Client: The target is a LexA family protein from Bacillales, and the binder is a nanobody. Residues are numbered sequentially along each chain as shown.
Target: MTMYYNFRRPSRAERVMAQEEEILLIIKDYYSKKGYSPTVREIAKKSQVSSTSTVLRYLNRLQDKGKISWETKMPRTIKVNTNII
Starting binder: QVQLVESGGGSVQAGGSLRLSCAASGSTSSVYAVGWFRQAPGKEREGVAALYTLSGSTYYANSVKGRFTVSLDNAKNTVYLQMNSLKPEDTALYYCAAADTVTSSLLDPEKYDYWGQGTQVTVSA

The predicted pose of the binder on its target:
């Protein structure tokens, strides 16, 4: 423990949680504006995450946790599960 | 644009429990984080517990981990703080706060835009 590191920077776990929340927000905002869900590429463009492969990893994690429903072979099928939040 | 009203504060003996409520109204669909903060006399305001509203992910200060639980009831637009195994050191004015931006610093009060007036919790030895 260092007394000078009471400076509040986010841990890796906190950064992952924030990134997951940002991705959910992007999906929700996109649907609100367009009337349909974004593609993985469109999520990547709106996030700080630079690659579609990284976005896919987050989406799979969110689906495994039950926070989204997704037909991975069908475009524009990502839904945020409000019953879990 | 978001109004927050805390309730549930009071006096309790050490080892007891209290449940705080934070009822939200107004533009609540734009709230992405809700946090509980506390301030004891002569001390700075500190983050206690918080959650993200979309993912439901929670984060706790080390001093309350395992004793306090934050939760959200979307149907009632209400966030709760269940406080168990209370200690005299938990005595403080407790605030609910809401943020309309996503932040990775959930326990940083400077990241929160909307605040309630607070509810007092007093824990006697």
């Amino acid at each position: 423990m260092t007394m000078y590191y009471n400076f509040r920077r986010p841990s890796r776990a906190e950064r992952v949680m924030a990134q997951e929340e940002e991705i959910l927000l992007i999906i929700k905002d996109y649907y609100s504006k367009k009337g349909y869900s974004p593609t993985v590429r469109e999520i990547a463009k709106k996030s700080q995450v630079s690659s579609t492969s990284t976005v896919l990893r987050y989406l799979n994690r969110l689906q495994d946790k039950g926070k989204i429903s997704w037909e991975t072979k069908m475009p524009r099928t990502i839904k945020v599960n409000t019953n879990i939040i | 644009q978001v109004q927050l009203v805390e309730s549930g504060g009071g006096s309790v003996q050490a080892g007891g429990s209290l449940r705080l409520s934070c009822a939200a109204s107004g533009s609540t669909s734009s709230v992405y984080a809700v946090g509980w903060f506390r301030q004891a006399p002569g001390k700075e305001r500190e983050g206690v517990a918080a959650l993200y509203t979309l993912s439901g992910s929670t984060y706790y200060a080390n001093s309350v981990k395992g004793r306090f639980t934050v939760s959200l009831d979307n149907a009632k637009n209400t966030v709760y703080l269940q406080m168990n195994s209370l200690k005299p050191e938990d005595t403080a004015l407790y605030y609910c706060a809401a943020a309309d931006t996503v932040t990775s610093s959930l326990l940083d009060p400077e990241k929160y835009d909307y605040w309630g007036q607070g509810t007092q919790v007093t824990v006697s030895a």

Consultant: Every structure and every verdict on binding here is computed; no experiment stands behind any of them.

Client: I was wondering whether you might tell me if the binder's Leu54 to Ile change makes this a weaker binder of the target.

Consultant: Not weaker; stronger, in fact, by prediction. Residue 54 sits in CDR2, where Leu packs against target residues Glu21, Leu24 and Leu25 while its backbone hydrogen-bonds to Glu21. Ile keeps all of that and adds contact with Lys28, though the binder's Ser57 loses its packing on Met17. A branched side chain of similar size and greasiness probably suits this mostly nonpolar patch. Ile54 joins the working design.

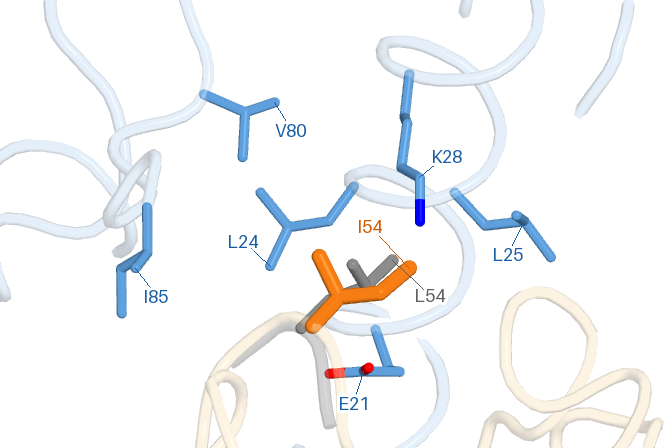
Leu54 to Ile, with the old side chain in gray, the new one in orange and target residues including Glu21, Leu24, Leu25 and Lys28 in blue. In every panel, a dashed line is a polar contact in that particular model; a bond that most other predictions lack is treated as absent in the text.

Client: Consider Tyr32 to Trp in CDR1. Does it raise, lower, or preserve binding to the target?

Consultant: Lowers it, the model predicts. Tyr32 packs on the target's Leu25. Trp loses that contact and only grazes Glu21, and the binder's Tyr59 also comes away from Met17. The likely reason is size: the bulkier ring system seems not to fit where Tyr does. Tyr32 stays in the working design.

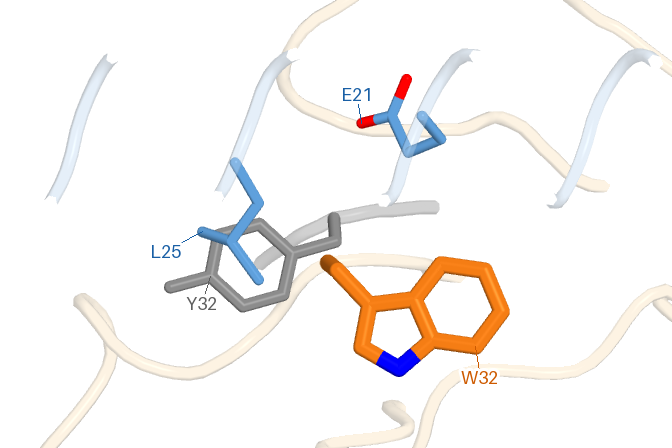
Tyr32 to Trp, with target residues Glu21 and Leu25.

Client: Kindly let me know what you would expect Thr53 to Ile, in CDR2, to do to the strength of binding, if anything.

Consultant: Probably weaken it. Thr53 makes only a slight contact with the target's Glu21. In the mutant, the backbone at 53 gains a hydrogen bond to Glu21, which looks like an improvement, but the whole predicted pose shifts. In CDR3, Ser104 picks up Arg15 while Val102 loses both Ala18 and Glu21. The local gain apparently doesn't repay the loss of Val102's packing. The substitution is dropped.

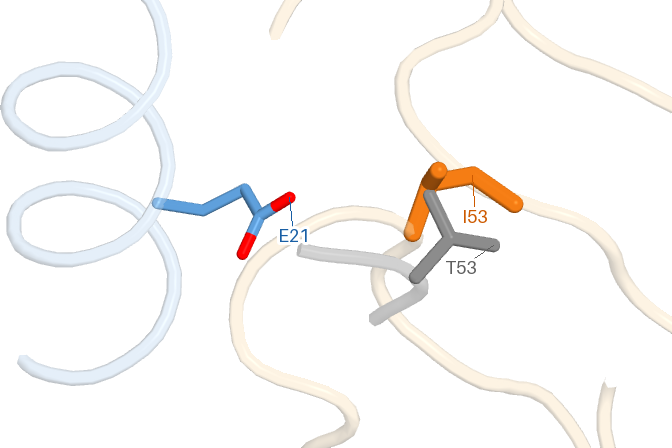
Thr53 to Ile, with target residue Glu21.

Client: I was wondering whether you might tell me if the Tyr52 to His change makes this binder a weaker binder of the target.

Consultant: Yes, a far weaker binder, according to the prediction. Tyr52, in CDR2, lies across the target's Met17, Ala18 and Glu21. With His there, the model no longer settles on a dependable placement of the binder, so no new contacts can be read. His is smaller and more polar than Tyr, and probably covers this patch less well. The working design keeps Tyr52.

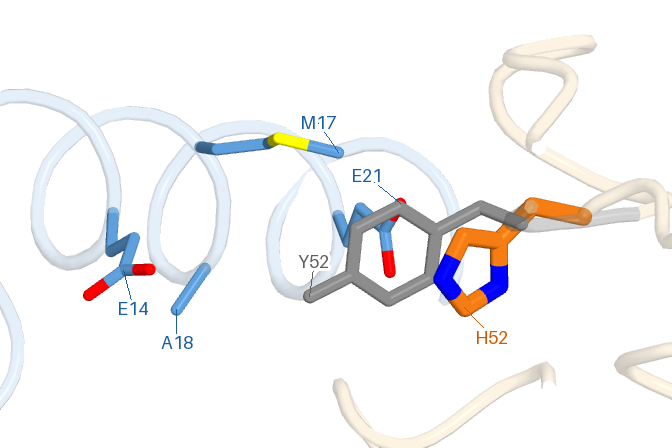
Tyr52 to His, with target residues Glu14, Met17, Ala18 and Glu21.

Client: Consider Tyr52 to Lys. Does it raise, lower, or preserve binding to the target?

Consultant: Lowers it, and by a large margin in the prediction. The contacts at stake are the same three, Met17, Ala18 and Glu21, and again no trustworthy pose emerges. Lys could in principle attract the acidic Glu21, but it has no aromatic ring to lay over Met17 and Ala18, which may be what matters more. Tyr52 remains.

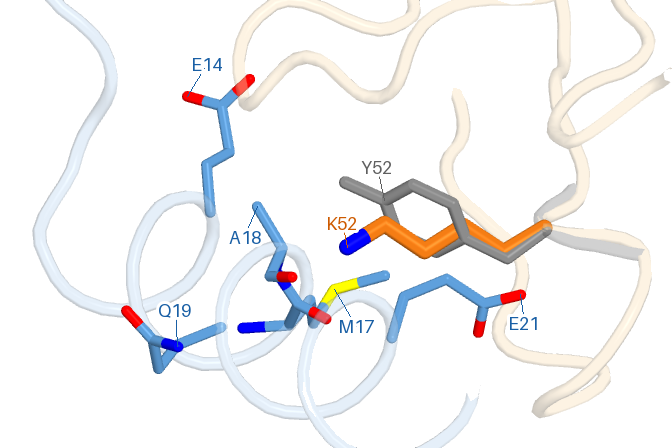
Tyr52 to Lys, laid onto the earlier design's pose, with target residues including Met17, Ala18 and Glu21.

Client: Kindly let me know what you would expect Ser105 to Leu, in CDR3, to do to the strength of binding, if anything.

Consultant: Probably strengthen it. Ser105 makes only passing contact with the target's Pro10, whereas Leu105 packs against it properly. Elsewhere, the binder's Tyr59 gains a hydrogen bond to Glu14. A larger, greasy side chain beside a proline is a plausible source of the gain. Leu105 is carried forward, alongside Ile54.

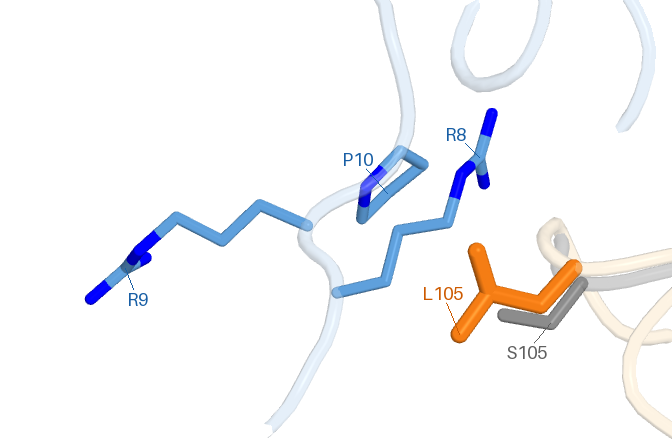
Ser105 to Leu, with target residues Arg8, Arg9 and Pro10.

Client: I was wondering whether you might tell me if the Tyr52 to Asp change makes this binder a weaker binder of the target.

Consultant: Yes, much weaker, by prediction. Tyr52 still covers Met17, Ala18 and Glu21 in the working design, and with Asp the model finds no reliable way to dock the binder. Asp is short and negatively charged, so it would offer little to Met17 and Ala18 and would probably be repelled by Glu21. The mutant is set aside.

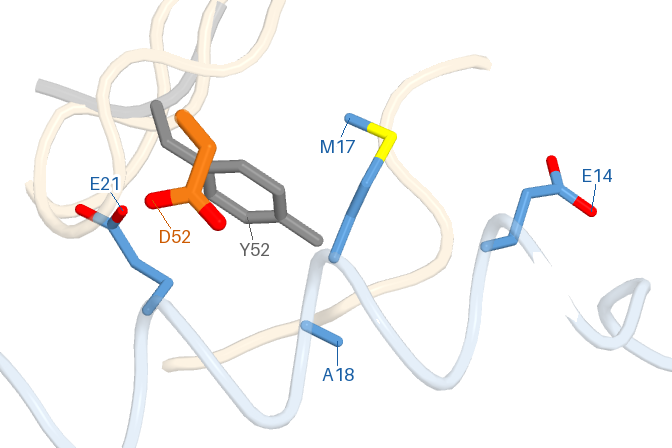
Tyr52 to Asp, laid onto the earlier design's pose, with target residues Glu14, Met17, Ala18 and Glu21.

Client: Consider a triple mutant: Tyr32 to Phe in CDR1, with Ser104 to Leu and Leu105 to Ala in CDR3. Does it raise, lower, or preserve binding to the target?

Consultant: Lowers it severely, the model predicts. Phe32 keeps Tyr's packing on Leu25. Leu104 holds on to Pro10 and adds Arg15 and Ala18. Ala105, however, has no steady contact with the target, where Leu105 packed on Pro10. That loss may contribute, but it looks small beside the size of the drop, and the three substitutions were not separated. None is kept.

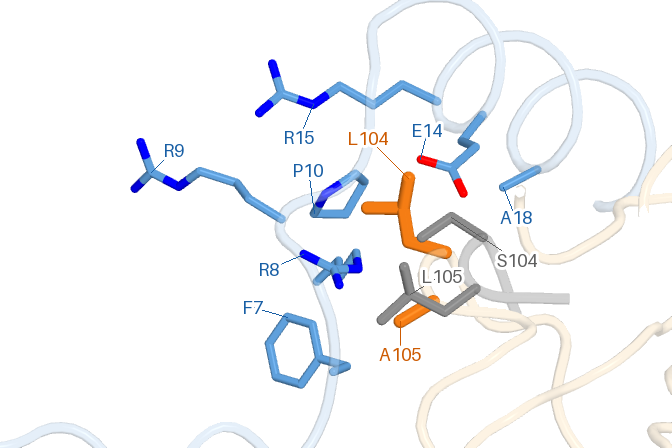
Ser104 to Leu and Leu105 to Ala, with target residues including Pro10, Arg15 and Ala18.

Client: Kindly let me know what you would expect Val31 to Ala in CDR1, Ser55 to Tyr in CDR2 and Ser104 to His in CDR3, made together, to do to the strength of binding, if anything.

Consultant: Probably weaken it, and greatly. Val31 has no steady contact with the target to begin with. Ser104 packs on Pro10. Ser55 does more: its backbone hydrogen-bonds to Glu21 and Lys67, and it has a further hydrogen bond to Glu21. The mutant yields no dependable pose. Bulky Tyr in place of small Ser55 is a reasonable suspect, but this combination can't prove it. The working design is unchanged.

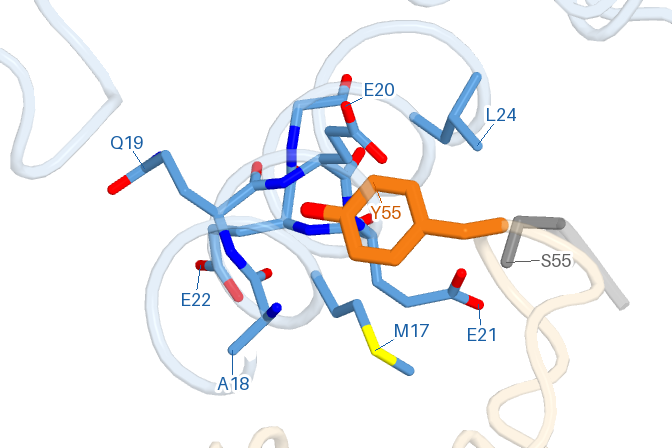
Ser55 to Tyr, laid onto the earlier design's pose, with target residues including Met17, Ala18, Glu21 and Leu24.

Client: I was wondering whether you might tell me if the Tyr52 to Arg change makes this binder a weaker binder of the target.

Consultant: Yes, far weaker in the prediction. Arg is long and positively charged, yet the model can't place the binder with any certainty once Tyr52's cover over Met17, Ala18 and Glu21 is gone. As with Lys, a possible attraction to Glu21 seems not to make up for the missing aromatic ring. Tyr52 stays.

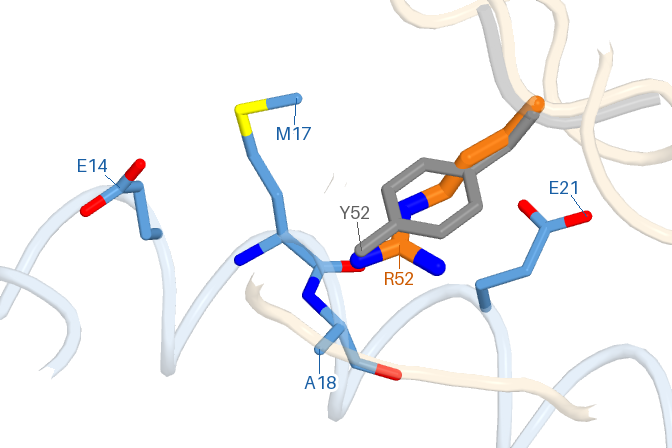
Tyr52 to Arg, laid onto the earlier design's pose, with target residues Glu14, Met17, Ala18 and Glu21.

Client: Consider Ser55 to Arg on its own. Does it raise, lower, or preserve binding to the target?

Consultant: Lowers it, again by a large predicted margin. The Ser55 hydrogen bonds to Glu21 and Lys67 are what the working design stands to lose, and no believable pose replaces them. Arg is much larger than Ser, and its positive charge would sit poorly near Lys67, so crowding or repulsion may be to blame. Ser55 is retained.

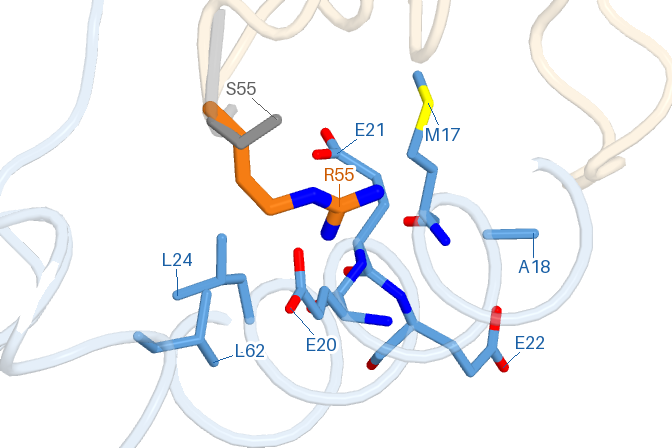
Ser55 to Arg, laid onto the earlier design's pose, with target residues including Glu21, Glu22 and Leu24.

Client: Kindly let me know what you would expect Gly56 to His, in CDR2, to do to the strength of binding, if anything.

Consultant: Probably nothing. Gly56 just brushes the target's Asn83. His56 packs on Ile84 and Ile85, near the end of the target chain, and Ser55 gains packing on Lys67. The contacts don't explain why these additions bring no predicted benefit. The working design keeps Gly56.

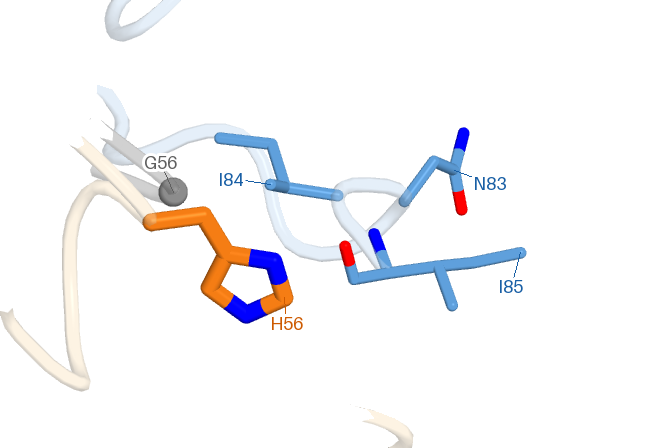
Gly56 to His, with target residues Asn83, Ile84 and Ile85.

Client: I was wondering whether you might tell me if changing Tyr32 to Val, Ile54 to Phe and Ser104 to Leu together makes this binder a weaker binder of the target.

Consultant: Yes, a much weaker one, by prediction. In the working design Tyr32 packs on Leu25, Ile54 on Glu21, Leu24, Leu25 and Lys28, and Ser104 on Pro10. The mutant gives no pose worth trusting, so the fate of each contact is unknown. Phe may be too bulky for the site Ile54 fills, but the blame can't be divided among the three. All are dropped.

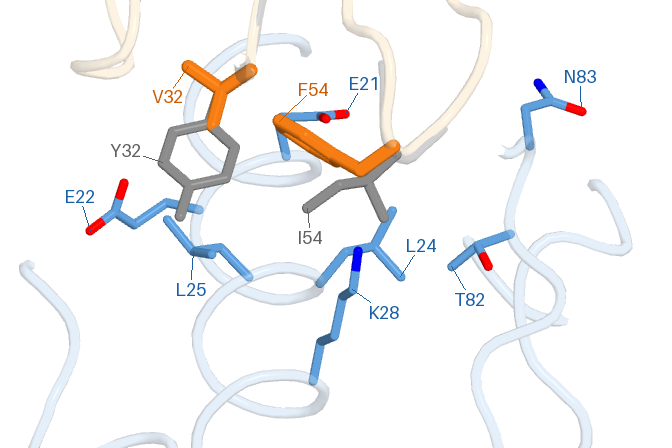
Ile54 to Phe and Tyr32 to Val, laid onto the earlier design's pose, with target residues including Glu21, Leu24, Leu25 and Lys28.

Client: Consider Gly56 to Asn. Does it raise, lower, or preserve binding to the target?

Consultant: Preserves it, as far as the model can tell. Gly56's faint contact with Asn83 gives way to an equally faint one with Ile84 and Ile85. With so little touching the target before or after, a neutral result is unsurprising. Gly56 stays.

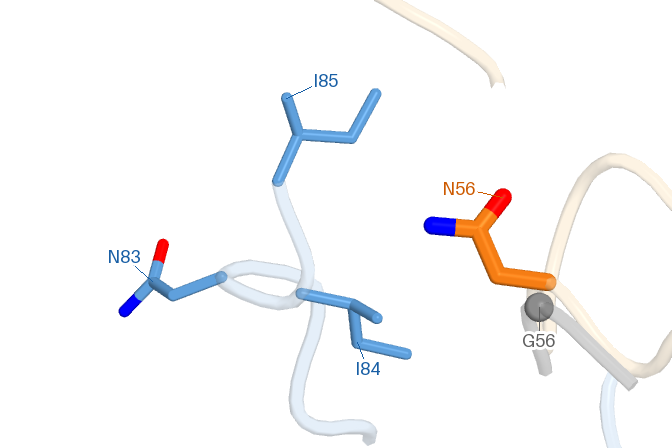
Gly56 to Asn, with target residues Asn83, Ile84 and Ile85.

Client: Kindly let me know what you would expect Tyr32 to His in CDR1, with Glu110 to Arg and Asp113 to Asn in CDR3, to do to the strength of binding, if anything.

Consultant: Probably strengthen it. His32 keeps the packing on Leu25. Glu110 has no steady contact with the target, but Arg110 packs on Tyr5. Residue 113 touches nothing steadily in either form, and the backbone of Thr53 gains a hydrogen bond to Glu21. The new Tyr5 contact is a plausible contributor, though the substitutions were not tested apart. All three enter the working design.

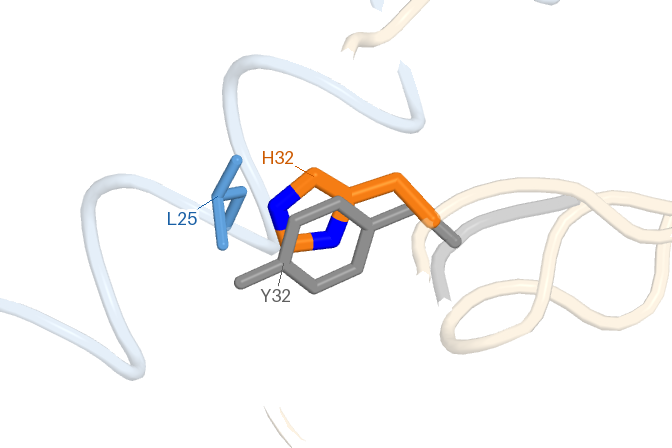
Tyr32 to His, with target residue Leu25.

Client: I was wondering whether you might tell me if the Tyr59 to Asn change, in CDR2, makes this binder a weaker binder of the target.

Consultant: Not weaker, just equivalent, in the prediction. Tyr59 both packs on the target's Glu14 and hydrogen-bonds to it. Asn59 gives up the packing but keeps the hydrogen bond, which may be the part that counts. The working design keeps Tyr59.

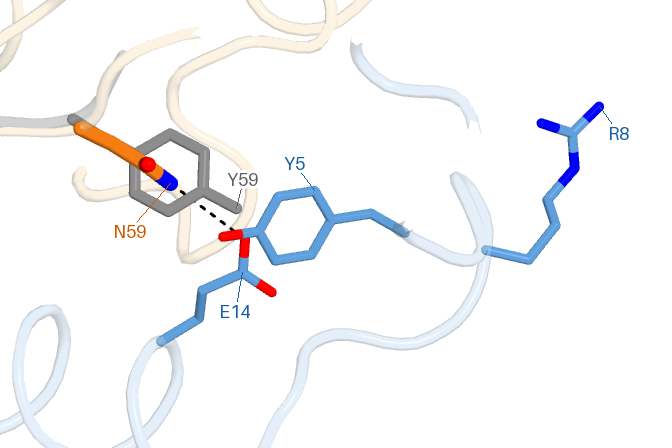
Tyr59 to Asn, with target residues Tyr5, Arg8 and Glu14.

Client: Which design comes out best overall, and how does it compare with the start?

Consultant: The best is the working design as it now stands, with Ile54, Leu105, His32, Arg110 and Asn113. It is predicted to bind far better than the starting binder, through a confidently modelled interface.
Best design: QVQLVESGGGSVQAGGSLRLSCAASGSTSSVHAVGWFRQAPGKEREGVAALYTISGSTYYANSVKGRFTVSLDNAKNTVYLQMNSLKPEDTALYYCAAADTVTSLLLDPRKYNYWGQGTQVTVSA

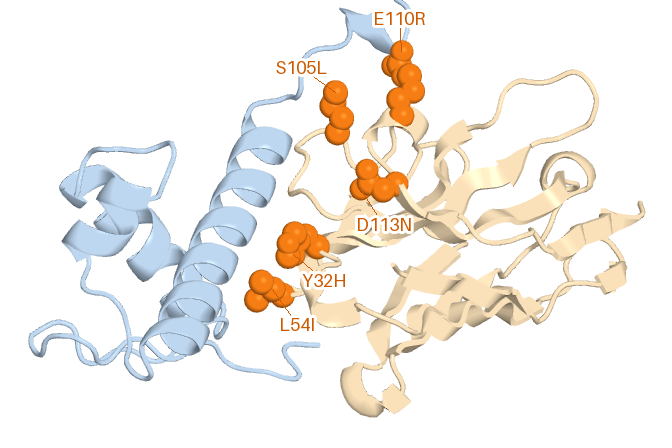
The whole final complex, target in pale blue and binder in pale orange, with side chains that differ from the start as orange spheres.

Client: What, then, does this target want from a binder?

Consultant: The predictions favor a CDR2 that covers the helix residues from Glu14 to Lys28, flanked by lighter contacts from the other two loops.

Position 52 is the clearest case. It wants Tyr over Met17, Ala18 and Glu21; His, Lys, Arg and Asp each fail badly there alone, so polar or charged replacements are best avoided whatever their charge. Position 55 wants a small Ser, hydrogen-bonded to Glu21 and Lys67. Arg fails there by itself, and Tyr fails in company. Position 54 favors a branched, greasy Ile against Leu24 and Leu25; Phe appears only in a failed combination, so the case against it is weaker. At 53, Thr is preferred to Ile.

In CDR3, position 105 favors Leu against Pro10. Ser104 is best left alone for now, since Leu and His there appear only in failed combinations. Val102's packing on Ala18 and Glu21 seems worth protecting. Arg110, reaching Tyr5, is promising but unproven on its own.

In CDR1, position 32 needs a ring that packs on Leu25 without Trp's bulk. Tyr serves, and His is acceptable within a successful combination. Positions 56 and 59 are more forgiving: Gly, His and Asn are predicted to be equivalent at 56, as are Tyr and Asn at 59, where the hydrogen bond to Glu14 survives.